# Shaping a nanobody against a colicin D C-terminal domain

The surface covered in this example combines loops, short stretches of strand and part of a helix. It offers a mixed chemistry of leucine and phenylalanine side chains, charged arginines and a glutamate, and accessible backbone. It belongs to the target, a colicin D C-terminal domain-containing protein from Duganella, and the binder is a nanobody (VHH) of 112 residues.

Target sequence: MNTGYRWMHFRMKRLQHTFRHARNFGVLGTSNKNTLAAFRRALLAHIASPHTTVLEGYYRNRPVTHFIDLRSGLNVMRGADGYYLSGWRLNERQFGCLLNSGRVGGAKS

Starting nanobody: EVQLVESGGGLVQAGGSLRLSCVASGIGASVNNMAWYRQPPGNERDWVATIRGSVTVYADSVKGRFTVSRDNAKNTLYLQMNSLEPEDTATYYCWDIDKSIWGQGTLVTVSS

Predicted complex (target, then binder):
Amino acid sequence: MNTGYRWMHFRMKRLQHTFRHARNFGVLGTSNKNTLAAFRRALLAHIASPHTTVLEGYYRNRPVTHFIDLRSGLNVMRGADGYYLSGWRLNERQFGCLLNSGRVGGAKS
Amino acid sequence: EVQLVESGGGLVQAGGSLRLSCVASGIGASVNNMAWYRQPPGNERDWVATIRGSVTVYADSVKGRFTVSRDNAKNTLYLQMNSLEPEDTATYYCWDIDKSIWGQGTLVTVSS
Repeated sequence: MNTGYRWMHFRMKRLQHTFRHARNFGVLGTSNKNTLAAFRRALLAHIASPHTTVLEGYYRNRPVTHFIDLRSGLNVMRGADGYYLSGWRLNERQFGCLLNSGRVGGAKS
Repeated sequence: EVQLVESGGGLVQAGGSLRLSCVASGIGASVNNMAWYRQPPGNERDWVATIRGSVTVYADSVKGRFTVSRDNAKNTLYLQMNSLEPEDTATYYCWDIDKSIWGQGTLVTVSS
């Protein structure tokens, strides 16, 4: 698998806003400098992993790249601008919708 | 508390078939979001298959040969293994994705 496209940039506000999902990635505790750094590292490790599948699709109405671990349903989304958007372990309905149509979120999922 | 118990392992010749079972028991037990893993001797656990709701996905090495199914009335997950190869020799585990609970495993030995 080519890993040259398995990269992502971060905006701190986005990382802080999505920290509510950090435990899905093994990062415990409250949001602070150290746990945000750990969360960023876990997100980067996830998209770099050979166990994740890269799928082009949508989050609601936004085109995104999904980095989905098919084994567990853990997904990370990168926007078209190359920046981290969000990530969490998809529920069964979201997982099915992603695999069927490439879409997560909104009324269409 | 929920417990998972695998069964159905054994010795089988290459080319043969075997069906594994994983029974979930206890309050709150379900088999809706489950995975099968296997641990070959001397190696780490490898993912085999995942079933989440109506969607099933397989590792490339078992696709076409293994099938995951479930019986919700019995809280039982199954792994049907066909066209077995010596490389399929491993201890097989079921895993509850939502609860992060592993079974104790069942040994499958495939002889050439």

Residues are numbered sequentially along each chain, without an antibody numbering scheme. All structures and binding outcomes here come from prediction, and none has been measured.

In the starting model, the nanobody's Asn32, in CDR1, forms a hydrogen bond with target Glu92. Framework Trp47 rests against target Leu70 and Arg71. In CDR2, Thr50 lies against target Arg71 and bonds to its backbone, Arg52 bonds to the backbone of target Leu90, Arg52 and Val55 meet target Phe95, and Val57 meets target Leu70.

Each candidate is made by mutating the best design so far and is compared with it. At first, that is the starting nanobody.

## A35L

The A35L candidate is predicted to be a worse binder than the starting design. Ala35, in CDR1, only grazes target Arg71. A longer hydrophobic side chain could in principle extend that contact, but with leucine the model finds no reliable binding arrangement. Leucine may need more room than this position offers. Ala35 stays.

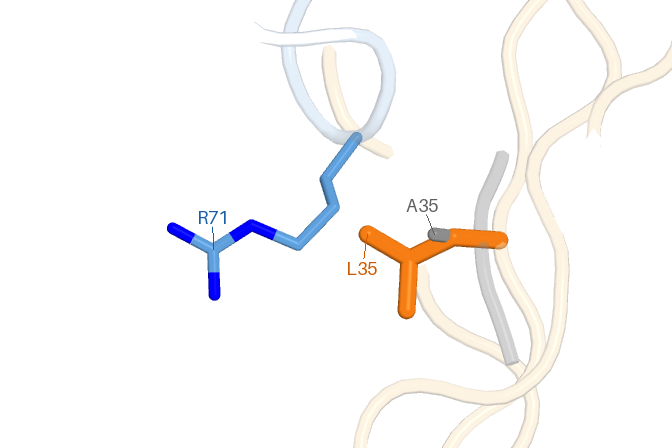
A35L beside target Arg71, with the old side chain in gray, the new one in orange and target residues in blue. In every panel, a dashed line is a polar contact in that particular model; the description keeps to bonds found in a majority of the models.

## I97Y

I97Y is expected to weaken binding. Ile97, in CDR3, lies at the edge of contact with target Arg71, Ser72 and Arg89. Tyrosine brings a large, rigid ring and a hydroxyl, and the complex is no longer modelled with confidence. A poor fit for the ring is plausible, although there are no new contacts to confirm it. The mutation is dropped.

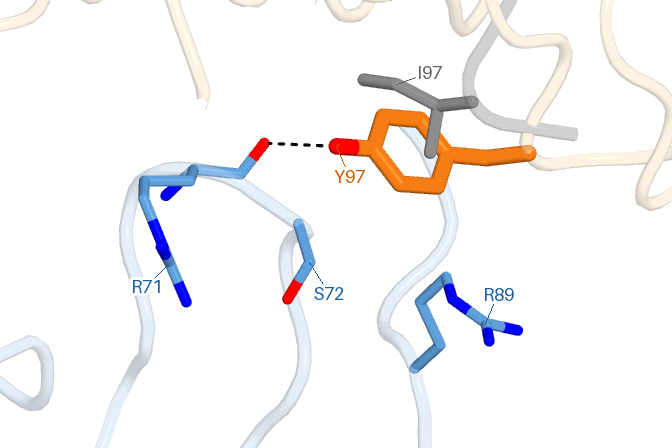
I97Y with target Arg71, Ser72 and Arg89.

## N33S, T50I, R52E and I97L

With N33S, T50I, R52E and I97L together, predicted affinity falls sharply, and no dependable pose emerges. Asn33 and Ile97 have only marginal contacts to lose, whereas Thr50 and Arg52 both bond to the target backbone. Isoleucine lacks threonine's hydroxyl, and glutamate replaces a hydrogen-bond donor with a negative charge near target Glu92. Either could be costly, but the combination prevents assigning blame. None of these mutations is kept.

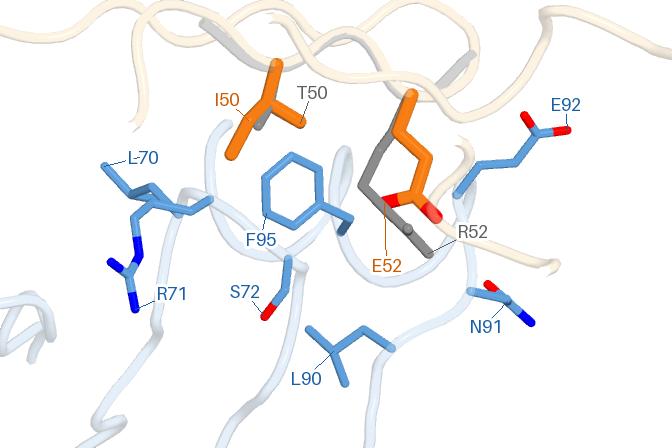
R52E and T50I laid onto the earlier design's pose, with target residues including Leu70, Arg71, Leu90, Glu92 and Phe95.

## N33F, R52F, V55Y and I97V

The combination of N33F, R52F, V55Y and I97V likely leaves binding about the same. Phe33 reaches target Ser72 and Arg89, where asparagine only brushed Glu92. Phe52 lies along target Leu90, Asn91, Glu92 and Phe95, Tyr55 extends its reach beyond Phe95 to Glu92 and Gly96, and Val97 touches Ser72.

In exchange, the hydrogen bond from position 52 to the Leu90 backbone disappears, as does the one between binder Asn32 and target Glu92. Broader packing seems to be offset by lost polar contacts. The starting design remains the best so far.

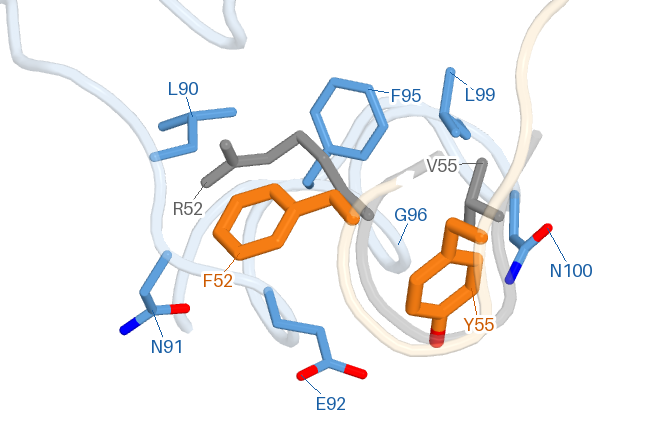
R52F and V55Y with target residues including Leu90, Asn91, Glu92, Phe95 and Gly96.

## N32G, N33I, T50D and G53R

The candidate carrying N32G, N33I, T50D and G53R is predicted to be much worse, and its placement on the target is uncertain. Glycine removes the Asn32 side chain that bonds to target Glu92, while Ile33 and Arg53 replace residues that scarcely reach that glutamate. Asp50 might seem a natural partner for target Arg71, but a carboxylate cannot donate a hydrogen bond to the backbone as threonine can. The individual effects cannot be separated, and the set is discarded.

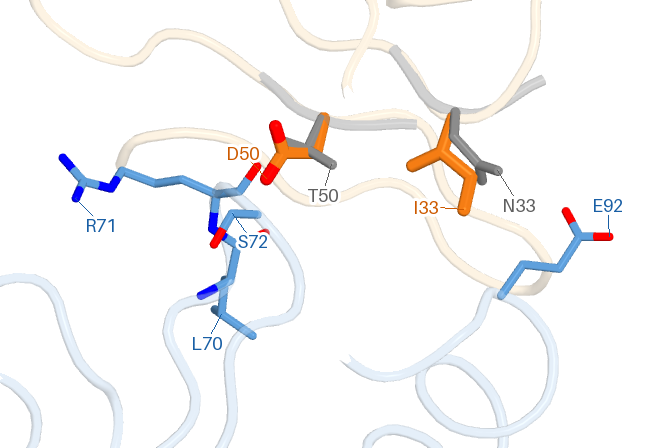
T50D and N33I laid onto the earlier design's pose, with target Leu70, Arg71, Ser72 and Glu92.

## R52W

The R52W candidate is predicted to bind far less well than the best design so far. Arg52 combines a bond to the backbone of target Leu90 with contact against Phe95. Tryptophan could in principle do both, yet it yields no convincing complex. Since phenylalanine was accommodated here in an earlier combination, the difficulty may be the bulk or shape of the fused rings. Arg52 is retained.

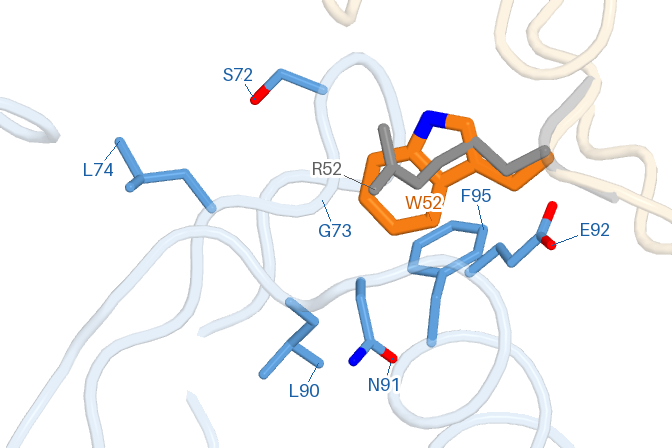
R52W laid onto the earlier design's pose, with target residues including Ser72, Leu90, Glu92 and Phe95.

## V55N

V55N is expected to improve binding. Valine at this CDR2 position touches target Phe95, and asparagine keeps that contact while also reaching target Leu99. Elsewhere, the binder's Trp95 and Ile97 settle against target Ser72.

Asparagine makes no hydrogen bond to the target in this model, so the gain may come from a subtle reseating of the nanobody. A polar side chain can evidently sit beside this hydrophobic part of the helix. The candidate becomes the best design so far.

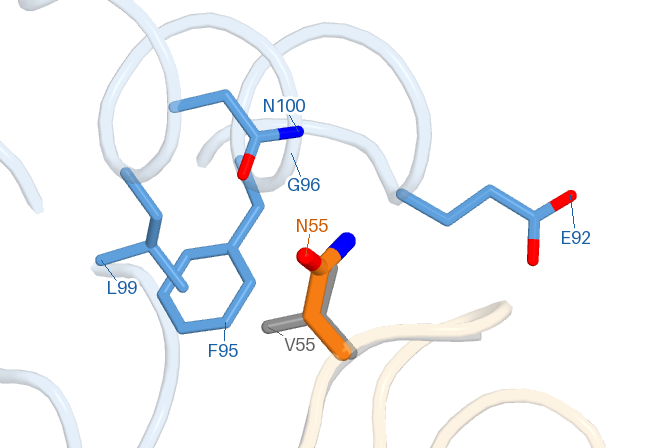
V55N with target residues including Glu92, Phe95 and Leu99.

## A35I

With A35I added to the Asn55 design, predicted affinity drops steeply. Alanine's faint contact with target Arg71 gives way to a model with no trustworthy interface. Isoleucine and leucine are the same size but branch differently, and the poor results for both suggest that a side chain this large is hard to fit. The mutation is rejected.

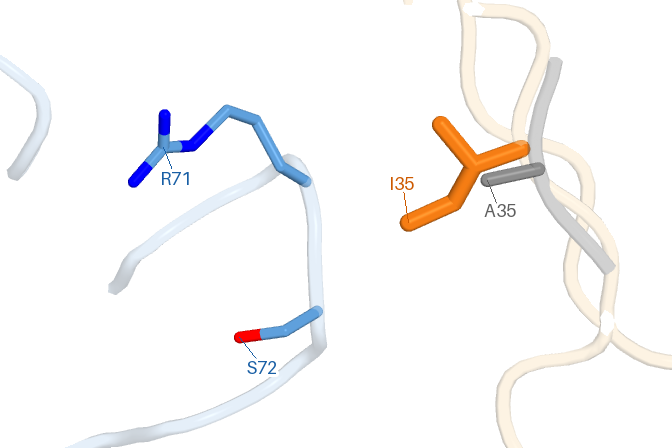
A35I with target Arg71 and Ser72.

## A35Y, T50V, R52I and G53R

Together, A35Y, T50V, R52I and G53R likely make binding far worse, and the model cannot settle on a pose. In the Asn55 design, Thr50 bonds to the backbone of target Arg71, and Arg52 to that of Ser72 and Leu90. Valine and isoleucine side chains can make none of these bonds. Tyr35 and Arg53 also put large groups where very small residues just reach target Arg71 and Glu92, respectively. Lost bonds and crowding may both contribute, and nothing is carried forward.

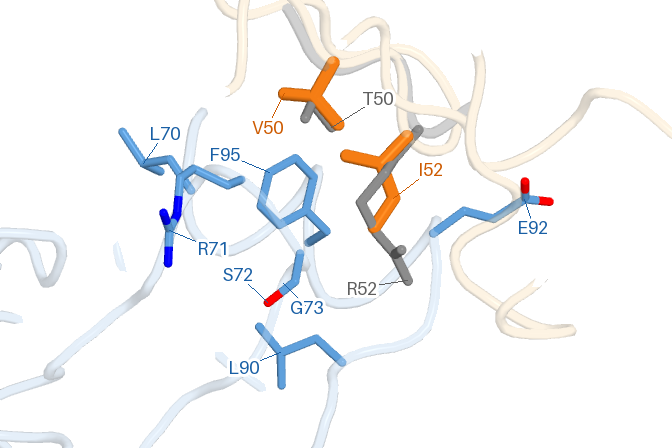
R52I and T50V laid onto the earlier design's pose, with target residues including Arg71, Ser72, Leu90 and Phe95.

## G53R

On its own, G53R gives a much poorer predicted binder than the best design so far. Gly53, in CDR2, sits just within reach of target Glu92, so arginine might be expected to form a salt bridge. Instead, no credible complex is found. The loop may need glycine's backbone freedom, or there may be no space for a long side chain.

Gly53 stays. This result also suggests that G53R could account for much of the loss in the earlier combinations containing it, which weakens the case against their other mutations.

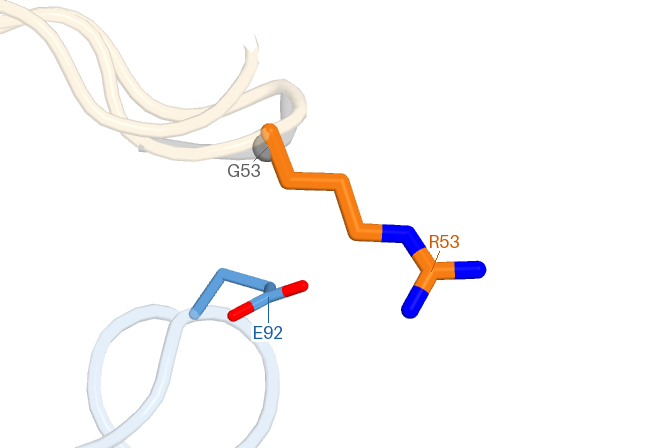
G53R beside target Glu92.

## A35P

A35P is expected to weaken binding greatly. Alanine's slight contact with target Arg71 is replaced by an unresolved interface. Proline is compact, so size is an unlikely explanation. It lacks a backbone NH and restricts backbone angles, which could disturb the nanobody strand running through this position. It is not adopted.

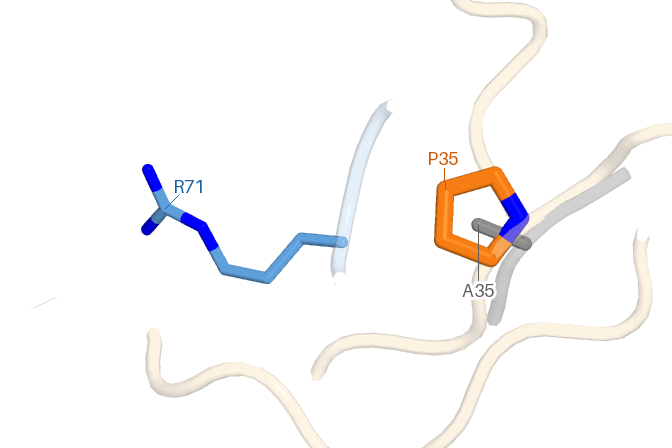
A35P beside target Arg71.

## R52Y

With R52Y, predicted affinity rises above that of the Asn55 design. Tyrosine preserves arginine's hydrogen bond to the backbone of target Leu90 and its contact with Phe95. It gives up the bond to Ser72 but now lies against Glu92. Meanwhile, binder Asn55 gains a hydrogen bond to the Glu92 backbone, and binder Asp98 forms a salt bridge with target Arg89.

Tyrosine plausibly suits this site because it offers a flat ring, smaller than tryptophan's, together with the hydrogen-bond donor that phenylalanine lacks. The design with Tyr52 and Asn55 is now the best so far.

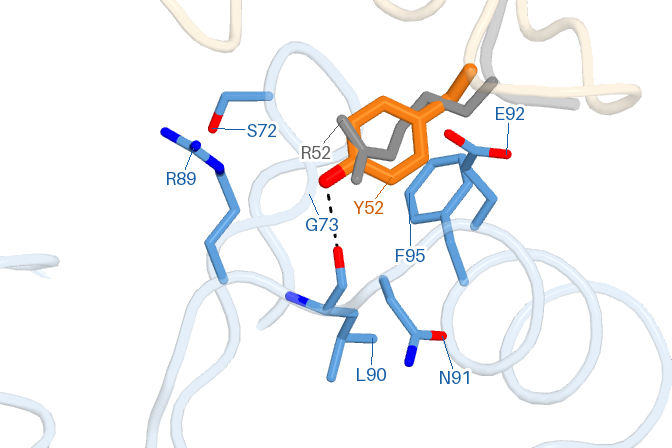
R52Y with target residues including Ser72, Leu90, Glu92 and Phe95.

## G28N, N33H, A35V and I97V

The combination of G28N, N33H, A35V and I97V is predicted to bind far better. Asn33 had come to rest against target Glu92. His33 instead lies against Ser72 and forms hydrogen bonds with Arg89 and the backbone of Arg71, making use of a ring that can both donate and accept. Val35 turns alanine's glancing contact with Arg71 into real packing.

Val97 loses the backbone hydrogen bond to Arg89 and the closer contact with Ser72 and Arg89 that Ile97 had acquired. Position 28, in CDR1, has no lasting contact with the target before or after.

The surrounding interface shifts too. Binder Tyr37 meets target Arg71, Trp47 regains contact with Leu70, and Thr50 moves its backbone partner from Arg71 to Leu70, while Asn55 leaves Leu99. His33 and Val35 are plausible contributors, with valine perhaps filling a space too small for leucine or isoleucine, but no candidate isolates either. All four mutations are carried forward.

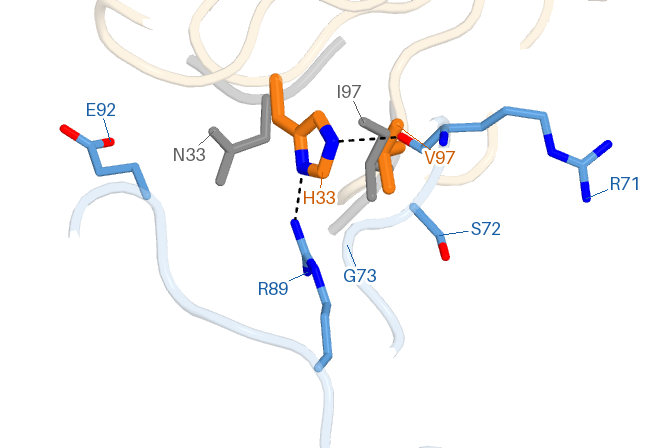
N33H and I97V with target residues including Arg71, Ser72, Arg89 and Glu92.

## G53Q, N55W, V57D and V97E

Adding G53Q, N55W, V57D and V97E likely makes binding much worse, leaving no well-defined complex. Gln53 replaces the glycine near target Glu92, and Trp55 replaces the amide that bonds to the Glu92 backbone. Asp57 puts a charge where valine meets the hydrophobic target residues Leu70 and Phe95. Glu97 could in principle pair with Arg71 or Arg89, which valine only skims, but any benefit is hidden in this combination. The set is rejected.

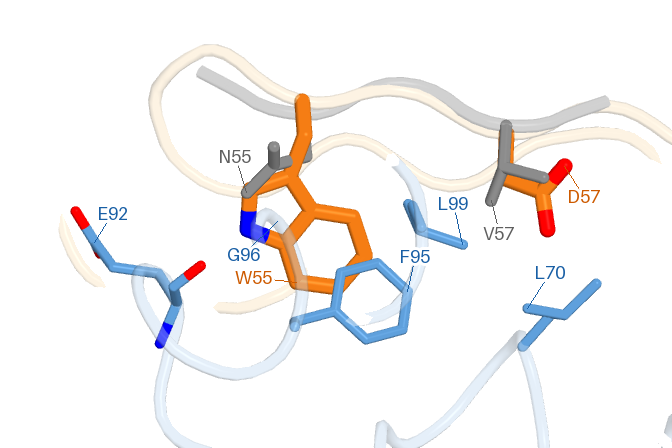
N55W and V57D laid onto the earlier design's pose, with target residues including Leu70, Glu92 and Phe95.

## K99R

The K99R candidate is predicted to bind about as well as the best design so far. Neither lysine nor arginine at this CDR3 position makes sustained contact with the target, and the positive charge is conserved. With no evident gain, the binder keeps Lys99.

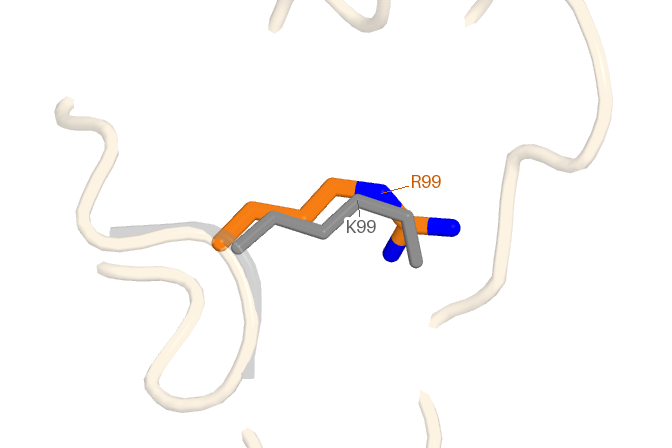
K99R, with no target residue close enough to be drawn.

## V31I

V31I is expected to leave binding essentially unchanged. Val31, in CDR1, has no regular partner on the target, and the extra carbon of isoleucine does not create one. The binder keeps Val31.

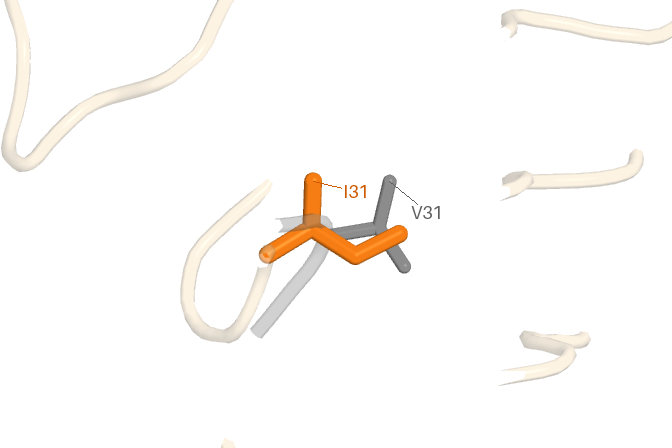
V31I, with no target residue near enough to appear.

## H33N, T50L, Y52D and G53R

With H33N, T50L, Y52D and G53R, predicted affinity is greatly diminished, and the nanobody cannot be placed reliably. Asn33 removes the ring that links target Arg71, Ser72 and Arg89. Leu50 lacks the hydroxyl for bonding to the Leu70 backbone. Asp52 removes a tyrosine that by now bonds to the backbone of Leu90 and Glu92 and lies along Leu90, Asn91, Glu92 and Phe95. Because Arg53, unfavorable by itself, also replaces the glycine near Glu92, the cost of each loss is unknown. None is kept.

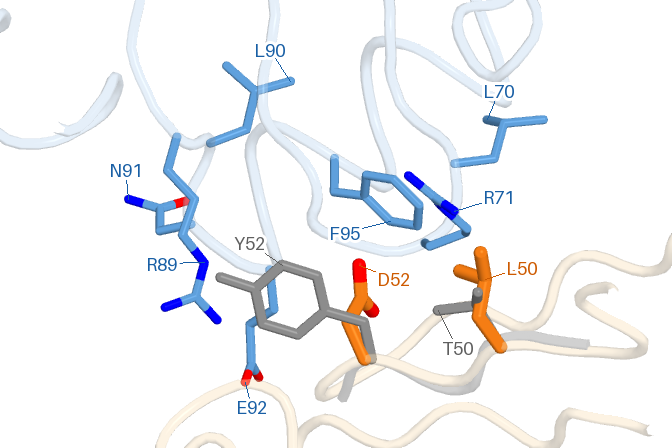
Y52D and T50L laid onto the earlier design's pose, with target residues including Leu70, Arg71, Leu90, Glu92 and Phe95.

## The resulting design

The best design overall carries G28N, N33H, A35V, R52Y, V55N and I97V. It is predicted to bind far better than the starting nanobody, and its interface is modelled with confidence.

Final sequence: EVQLVESGGGLVQAGGSLRLSCVASGINASVNHMVWYRQPPGNERDWVATIYGSNTVYADSVKGRFTVSRDNAKNTLYLQMNSLEPEDTATYYCWDVDKSIWGQGTLVTVSS

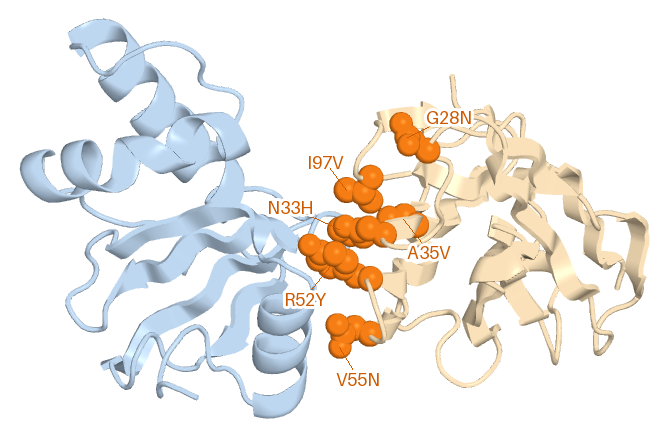
The whole final complex, with the target in pale blue, the binder in pale orange and the side chains that differ from the start as orange spheres.

## What this target wants from a binder

The predictions favor side chains that combine close packing with hydrogen bonds to the target's backbone. Around target Leu90, Glu92 and Phe95, that means tyrosine at binder position 52 and a small amide at 55, with Asn32 also bonding to Glu92. Hydrophobic Val57 spans target Phe95 and Leu70.

Around target Leu70, Arg71 and Ser72, the favored design has histidine at 33, a compact valine at 35 and threonine's hydroxyl at 50, supported by the framework rings of Tyr37 and Trp47. Target Arg89 pairs with the binder's His33 and acidic Asp98. The evidence for these choices comes from modelled contacts and combined mutations, since only Tyr52 and Asn55 show a predicted gain on their own.

The predictions argue against leucine, isoleucine or proline at 35, tryptophan at 52, tyrosine at 97 and arginine in place of Gly53, despite the nearby opposite charge. Every candidate that replaces Thr50 also fares poorly, though always alongside other mutations. Conservative changes at positions 31 and 99, away from the interface, make little predicted difference.